A tryptophan, one residue from the end of the chain, marks one edge of this binding site, which also takes in a proline pair and a patch of mixed greasy and charged side chains. The target is an acyltransferase from Bacillota, possibly a single domain of it, and the binder is a nanobody.

Target sequence: MKNTIFIADKKAHISVNGNLKLNANTMVRDNGRSTICRFDKNSQAVFGTDSTSVQLYYGCDLIVFEGGNFEFLGGFCNSDTKIRCKNRIFIGKNAVISHNVTIQDFDGHQLYETDEHGEKKEKAISAPVIIEDNVWIASGAKILKGVRIGTGSVVAAGSVVVSDIPPHCLCAGVPARVIKENIQWE

Starting nanobody: QVQLVESGGGLVQPGGSLRLSCAASGSDFSEASMGWYRQAPGKQRELVAHISSSGFTYYADSVKGRFTISRDNAKNTVYLQMNSLKPEDTAVYYCNESSGRGGRLGGGYGGISYSWGQGTQVTVSS

Co-folded model of the target and the binder:
């Protein structure tokens, strides 16, 4: 695992159930950036099943913050993709995650809404992200807190996903909308 | 070769119930996502319910609260429990299996296989 920075707190719980490949890819050239995996205190991470492998290409960031729960059951993230987990991020099997994707289950700062009386209503700062099986997330897409992407769906390049995507759909845009249903990809 | 065989269709009165079954063979069922689609005459096939290999479910708005999808991996079978049936539910119901090869040991990148059953007729009529 050359050019890989792997930092695990002694109270982090990490399971690798298949092949885990970091900062490696035989199909694209090395971009010279380190892949970083950091697992903070009381974090949990599961990579793969007995029948799958997980690969992070070059220059990826995977950070599981204190108390975060991360699962990635099979597939790959292409170079420079960032995954930041404070709550829960689940990625199913046969995930195809392209370059420069962001997957983050929390906001950096607190948002407030106000009610009809002017009182602040706090919104949850984090919420689970669930990416089901056979999902393709194209280059530059952002998957934000509380999003569930259904099996077999495709997130078009550069999209910002802020709401759930049903299975077998193509979504696109900022914010992303379903633009085609009943799709298949290979 | 994956084979999917649906059963349990039939004629039922409005408000009645049916349970569809889909038996799979020739596949690694526990690794596959399973779905039920339906097609009424003159209409496009639509997704009714879906269950991922990890147990996540999805339902079309038209059937939420009335239909329940489940799977039995020991029997390689997916079920659709259909309650409070309406005439609008009349269609041929198809079982679908989708499985990917990316991230599997010995698999390729991004490959997905899709298989369909022959369909079973559901008719809701007084």
């Amino acid at each position: 695992m050359k050019n890989t920075i792997f930092i695990a707190d002694k109270k982090a719980h990490i399971s690798v159930n298949g092949n885990l490949k970091l900062n490696a890819n035989t199909m694209v050239r090395d971009n010279g950036r380190s892949t970083i995996c950091r697992f903070d205190k009381n974090s949990q991470a599961v990579f793969g099943t007995d029948s799958t492998s997980v690969q992070l290409y070059y220059g990826c960031d995977l950070i599981v913050f204190e108390g975060g729960n991360f699962e990635f059951l099979g597939g790959f993230c292409n170079s420079d993709t960032k995954i930041r987990c404070k709550n829960r991020i689940f990625i199913g099997k046969n995930a195809v995650i392209s370059h420069n994707v962001t997957i983050q289950d929390f906001d950096g700062h607190q948002l407030y809404e106000t009610d009809e009386h002017g009182e602040k209503k706090e919104k949850a700062i984090s919420a689970p992200v669930i990416i089901e099986d056979n999902v393709w997330i194209a280059s530059g897409a952002k998957i934000l807190k509380g999003v569930r992407i259904g099996t077999g769906s495709v997130v078009a390049a550069g999209s910002v996903v802020v709401s759930d995507i049903p299975p077998h759909c193509l979504c696109a845009g900022v914010p992303a909308r379903v633009i085609k249903e009943n799709i298949q990809w290979e | 070769q994956v084979q999917l065989v649906e059963s349990g269709g039939g004629l039922v009165q409005p408000g009645g119930s049916l349970r569809l079954s889909c038996a799979a063979s020739g596949s690694d069922f526990s690794e596959a996502s399973m779905g039920w689609y339906r097609q009424a005459p003159g209409k496009q096939r639509e997704l009714v319910a879906h269950i991922s290999s990890s147990g996540f479910t999805y339902y079309a708005d038209s059937v939420k609260g009335r239909f329940t999808i489940s799977r039995d991996n020991a029997k390689n079978t997916v079920y659709l429990q259909m309650n409070s049936l309406k005439p609008e539910d009349t269609a041929v119901y198809y079982c679908n299996e989708s499985s990917g090869r990316g991230g599997r040991l010995g698999g390729g990148y991004g490959g997905i296989s899709y298989s369909w059953g022959q369909g079973t007729q559901v008719t809701v009529s007084s």

All structures here are computed, and every outcome is a prediction from a modeled interface score, not a measurement. Numbering runs sequentially along each chain, without an antibody scheme. Each variant is built on the best design so far and compared with it.

What happens with Y109V+G110R, in the nanobody's CDR3?

Result: Predicted binding is reduced. Tyr109 originally rests against target Phe76, while Gly110 grazes target Asn94, Val96, Trp185 and Glu186. The variant cannot be placed reliably. Losing the ring or crowding the glycine's position could each be responsible.

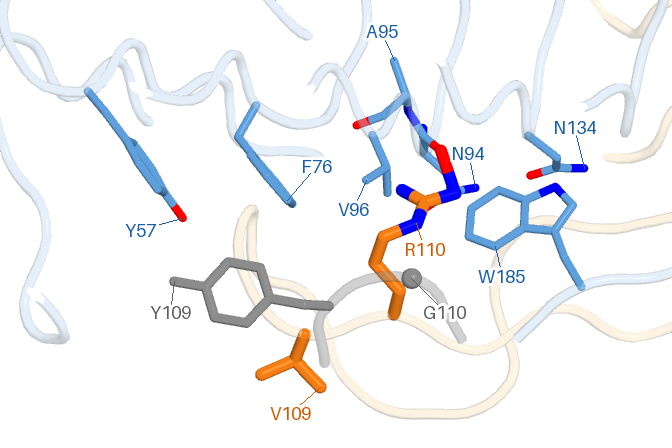
Y109V+G110R near target Phe76, Asn94 and Trp185, with old side chains gray, new ones orange and target residues blue. The close-ups each come from a single predicted structure, whose polar contacts are dashed; the text goes by what most predictions agree on, which may be fewer bonds.

How does S113K, further along CDR3, compare?

Result: It is inferior by the score. The binder's Ser113 has no lasting contact with the target, yet lysine leaves the binding position uncertain. The contacts offer no explanation.

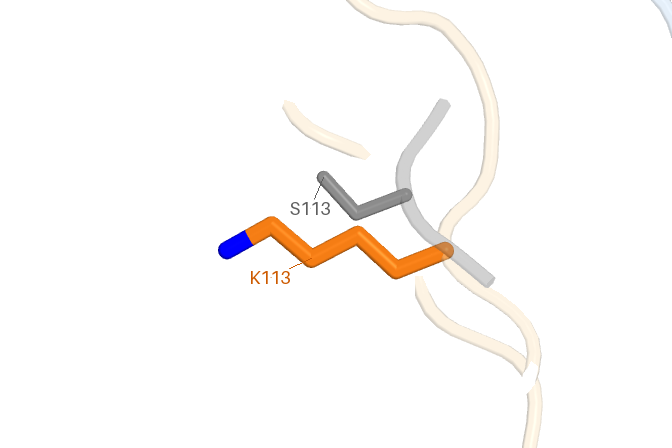
S113K, with no target residue near enough to draw.

What about F56I in CDR2 with S99G in CDR3, or F56I+S99G?

Result: Predicted binding is greatly reduced. The binder's Phe56 lies against target Phe90, Ile130, Glu132 and Arg148, whereas Ser99 only brushes target Asn134. No dependable complex emerges. Isoleucine may cover that patch less well than a flat ring, though the added glycine could also loosen CDR3.

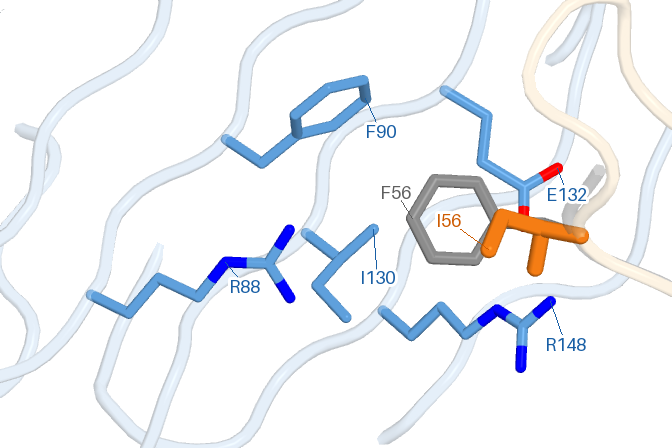
F56I laid onto the earlier pose, beside target Phe90, Ile130, Glu132 and Arg148.

Where does Y58L+G103D, again spanning CDR2 and CDR3, leave the design?

Result: The variant is inferior by the score. The binder's Tyr58 sits on target Pro166 and Pro167, Gly103 has no regular partner, and the new complex is poorly defined. Aromatic faces pair well with proline rings, so leucine may suit them less, but the aspartate's effect cannot be separated.

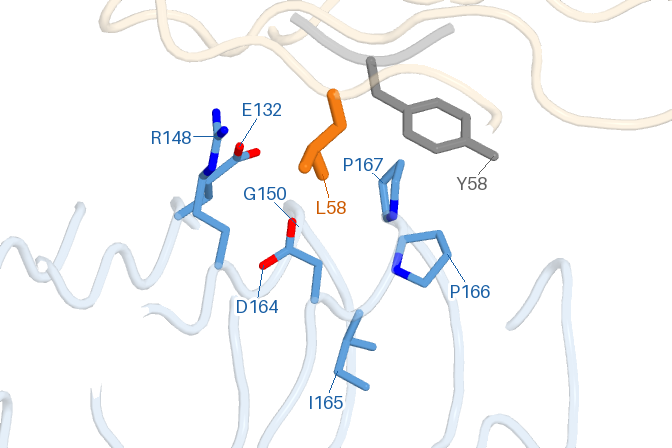
Y58L beside target Pro166 and Pro167.

What follows from the neighboring CDR3 mutations G100H+R101T?

Result: Predicted binding is sharply reduced. The backbone of binder Gly100 hydrogen-bonds to target Asn134, while Arg101 makes no persistent contact. The variant finds no convincing placement. A histidine might obstruct that close backbone approach, although neither mutation is tested alone.

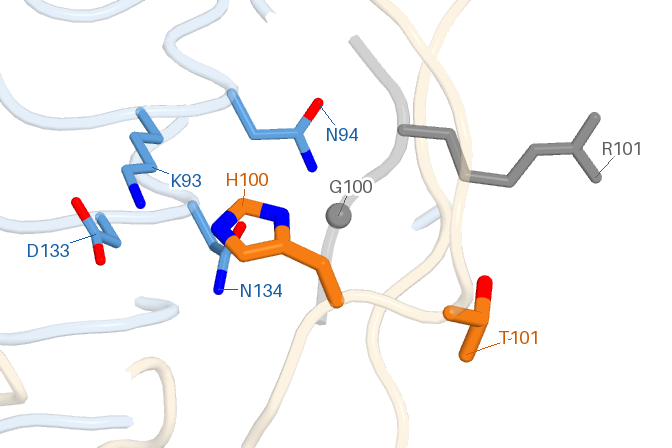
G100H+R101T near target Lys93, Asn94, Asp133 and Asn134.

How does CDR3 respond to L105D+I112V?

Result: Predicted binding is improved, and both mutations are carried forward. Leu105 only skims target Asn19 and Ser53, but Asp105 hydrogen-bonds through its backbone to target Lys21. Val112 keeps isoleucine's packing against target Asn134 and Trp185. Elsewhere, binder Arg104 gains a backbone bond to target Asn19, and binder His50 loses its bond to target Thr151. The smaller valine may fit more neatly, but neither mutation can take sole credit.

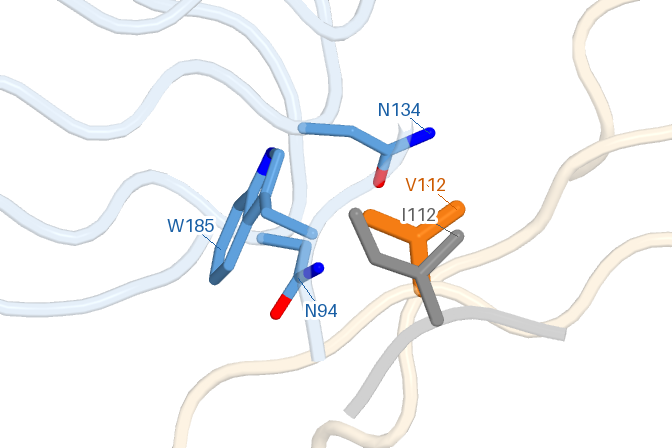
I112V beside target Asn94, Asn134 and Trp185.

What does G111I+Y114N do in the same loop?

Result: It is far inferior by the score. The binder's Gly111 makes a backbone hydrogen bond to target Asn94, and Tyr114 leans on target Gln184. With both replaced, the docking is unresolved. Isoleucine may restrict a backbone that needs glycine's freedom, and asparagine offers less packing surface than tyrosine.

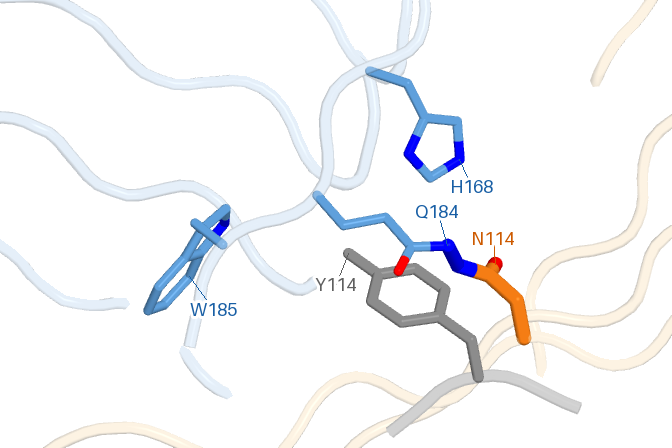
Y114N near target His168, Gln184 and Trp185.

What about G106D alone, also in CDR3?

Result: Predicted binding is reduced. Gly106 lightly touches target Ser53 and Gln55, whereas the aspartate finds no stable partner. The backbone bond from binder Arg104 to target Asn19 also disappears. The loop may have shifted, though that lost bond need not be the cause.

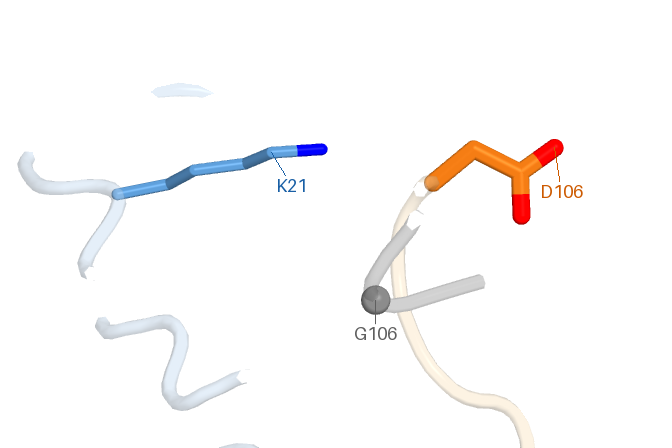
G106D, with the old binder laid onto the new pose, near target Lys21.

How does the design fare with R104S in CDR3?

Result: By the score, it is much inferior. The binder's Arg104 bonds through its backbone to target Asn19 and Ser53, bonds to the backbone of target Asp50, and packs against target Ser51. Serine yields no trustworthy arrangement. Since it could in principle keep the backbone bonds, arginine's reach or charge is probably what is missed.

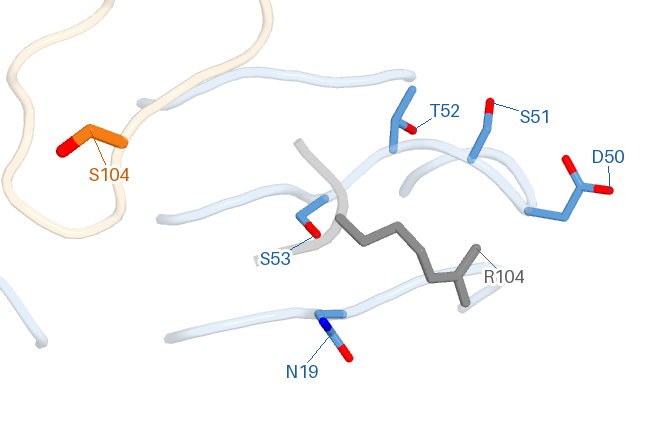
R104S laid onto the earlier pose, near target Asn19, Asp50, Ser51 and Ser53.

What comes of S33Y+Y114S, which changes CDR1 and CDR3?

Result: Predicted binding is heavily reduced. The binder's Ser33 hydrogen-bonds to target Asp133, Tyr114 lies against target Gln184, and the variant has no well-supported position. Tyrosine may be too long to reproduce serine's bond, while serine at 114 gives up the ring. Either could matter.

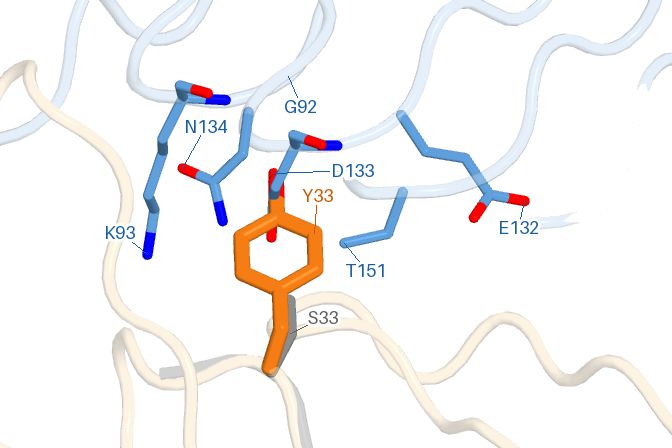
S33Y laid onto the earlier pose, near target Glu132, Asp133 and Asn134.

What is the effect of Y114D by itself in CDR3?

Result: The variant is far inferior by the score. Replacing the ring that meets target Gln184 leaves no credible complex. This isolates binder position 114, where a short, charged side chain seems a poor substitute for aromatic packing, in line with the variants carrying asparagine and serine.

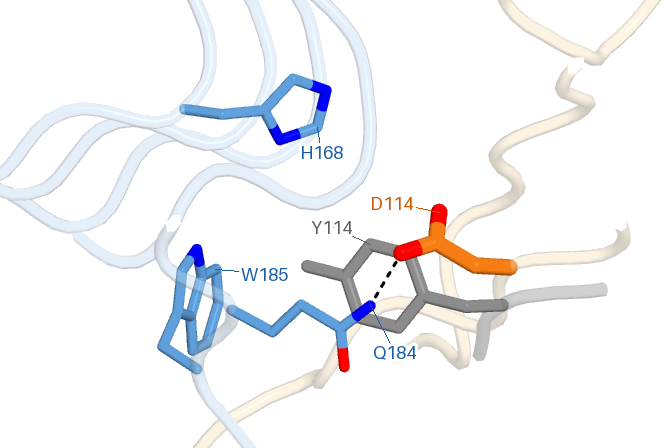
Y114D near target His168, Gln184 and Trp185.

Back in CDR2, how does F56E perform?

Result: Predicted binding is greatly reduced. The binder gives up the ring that covers target Phe90, Ile130, Glu132 and Arg148, and it no longer docks convincingly. Glutamate could in principle pair with the arginine, but it would also bring charge near greasy residues and another glutamate. Together with the isoleucine variant, this suggests a preference for a broad, nonpolar face.

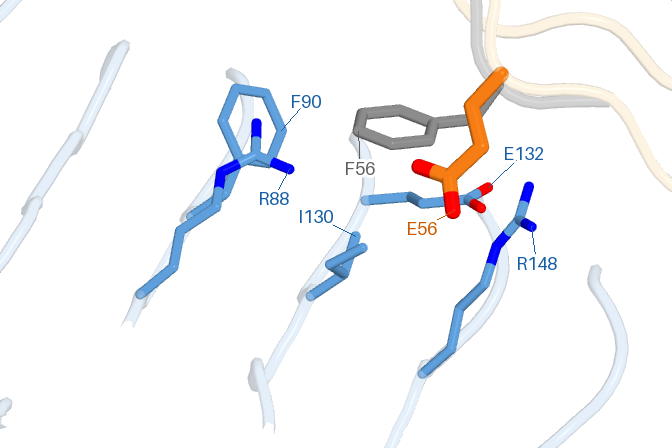
F56E laid onto the earlier pose, beside target Phe90, Ile130, Glu132 and Arg148.

What does D105F do to CDR3?

Result: Predicted binding is essentially unchanged, and Asp105 stays. Its backbone bond to target Lys21 gives way to glancing phenylalanine contacts with target Asn19, Ser53 and Gln55. Binder Arg104 also loses its backbone bond to target Asn19. These bonds appear dispensable here, and position 105 accepts very different chemistry.

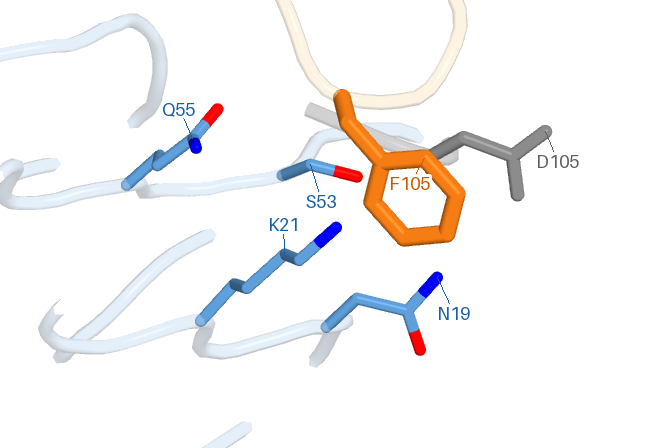
D105F near target Asn19, Lys21, Ser53 and Gln55.

How do the CDR2 mutations S52P+Y58F compare?

Result: The pair is far inferior by the score. The binder's Ser52 just reaches target Glu132, Asp133 and Thr151, while Tyr58 rests on the target's proline pair. The variant's placement is unreliable. Phenylalanine keeps the ring, so distortion of CDR2 by proline is plausible, but the missing hydroxyl cannot be ruled out.

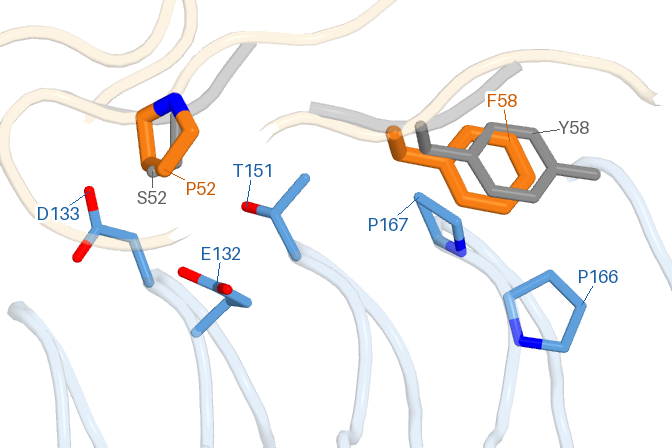
S52P+Y58F near target Glu132, Asp133, Thr151, Pro166 and Pro167.

And what happens with Y58W in CDR2?

Result: This variant is superior by the score and becomes the best design so far. Trp58 packs against target Pro166 and Pro167, just as tyrosine does. With the partners unchanged, the gain probably comes from the larger ring system covering the prolines more fully.

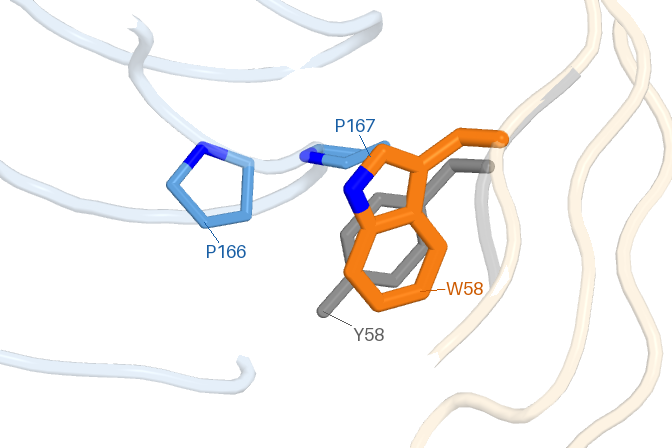
Y58W beside target Pro166 and Pro167.

Where does V112Y+Y114F in CDR3 lead?

Result: Predicted binding is sharply reduced. Tyr112 keeps valine's packing on target Asn134 and Trp185, adds target Gly152, His168 and Gln184, and bonds to the backbone of target Ile183 and Gln184. Phe114 touches target His168 as well as Gln184.

However, position 112 loses its backbone-to-backbone bond with target Trp185. Bonds from binder Ser33 and Ser53 to target Asp133, and from binder Arg104 to target Ser51, also vanish. The bulkier residue at 112 may gain local contacts by displacing the rest of the nanobody, though Phe114 could contribute.

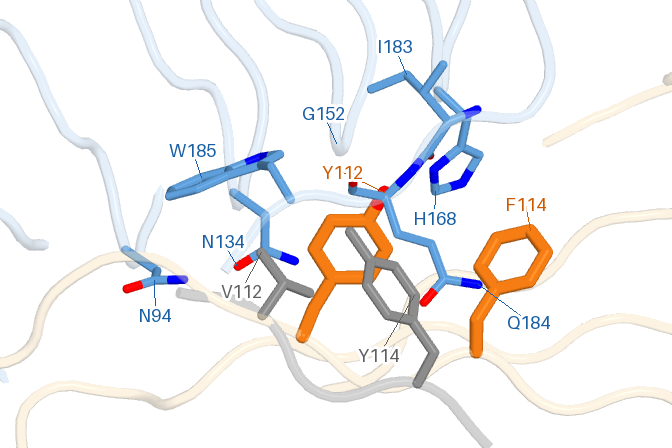
V112Y+Y114F near target Asn134, His168, Gln184 and Trp185.

What about S33Y+S52N, across CDR1 and CDR2?

Result: By the score, the variant is much inferior, and its position on the target is uncertain. Binder Ser33 bonds to target Asp133, and binder Ser52 skims target Glu132, Asp133 and Thr151. Larger side chains may crowd this spot. Both variants carrying Tyr33 fare poorly, but each has a second mutation.

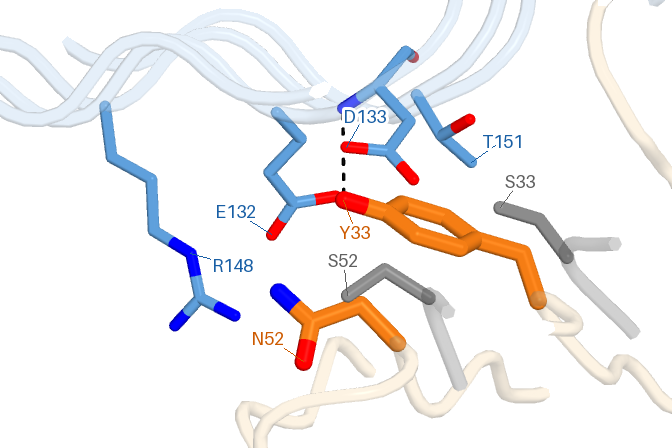
S33Y+S52N near target Glu132, Asp133, Arg148 and Thr151.

How does D28I+S99R, in CDR1 and CDR3, turn out?

Result: Predicted binding is improved, and both mutations are kept. Neither aspartate nor isoleucine at binder position 28 engages the target consistently, and Arg99 only grazes target Asn134, as serine does. Binder Glu31 loses its salt bridge to target Lys93, while binder Arg104 and Asp105 lose their bonds to target Ser51 and Lys21, respectively. The contacts do not account for the gain.

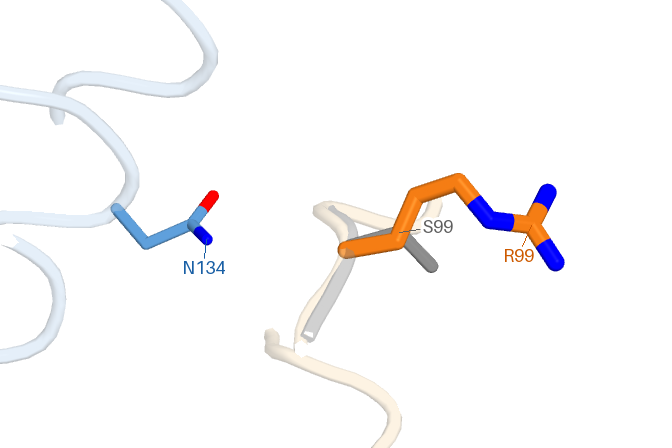
S99R near target Asn134.

The best design overall carries D28I+Y58W+S99R+L105D+I112V. It is far superior to the start by the score, and its interface is predicted with confidence.

Final nanobody: QVQLVESGGGLVQPGGSLRLSCAASGSIFSEASMGWYRQAPGKQRELVAHISSSGFTWYADSVKGRFTISRDNAKNTVYLQMNSLKPEDTAVYYCNESRGRGGRDGGGYGGVSYSWGQGTQVTVSS

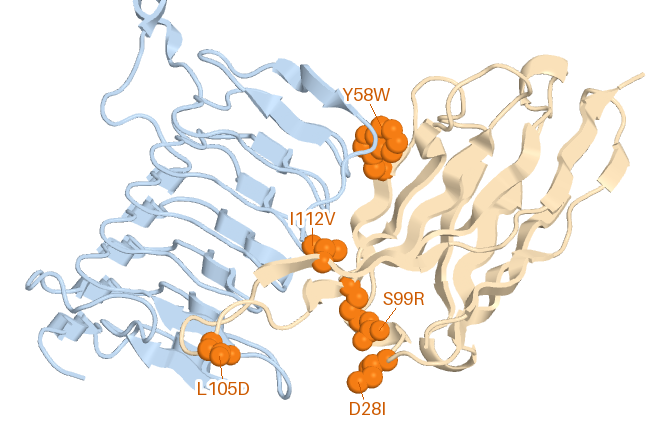
The final complex, with the target pale blue, the binder pale orange and the changed side chains as orange spheres.

For this target, the predictions favor aromatic side chains at three binder positions: Phe56 on the patch around target Phe90 and Ile130, Trp58 on target Pro166 and Pro167, and Tyr114 against target Gln184. They also favor a compact hydrophobic residue at 112, where valine packs against target Asn134 and Trp185 and pairs with the tryptophan's backbone.

Small residues make close polar contacts in the final model. Binder Ser33 and Ser53 bond to target Asp133, while the backbone of binder Gly100 reaches target Asn134 and those of Gly110 and Gly111 reach target Asn94. Arginine is preferred to serine at binder position 104, although it is not among the final model's main contacts, and position 105 appears tolerant.

The predictions argue against acidic residues at binder positions 56, 106 and 114, and against lysine at 113. Less certainly, since those mutations come in pairs, they discourage bulk at 33, at 112 and at the contacting glycines.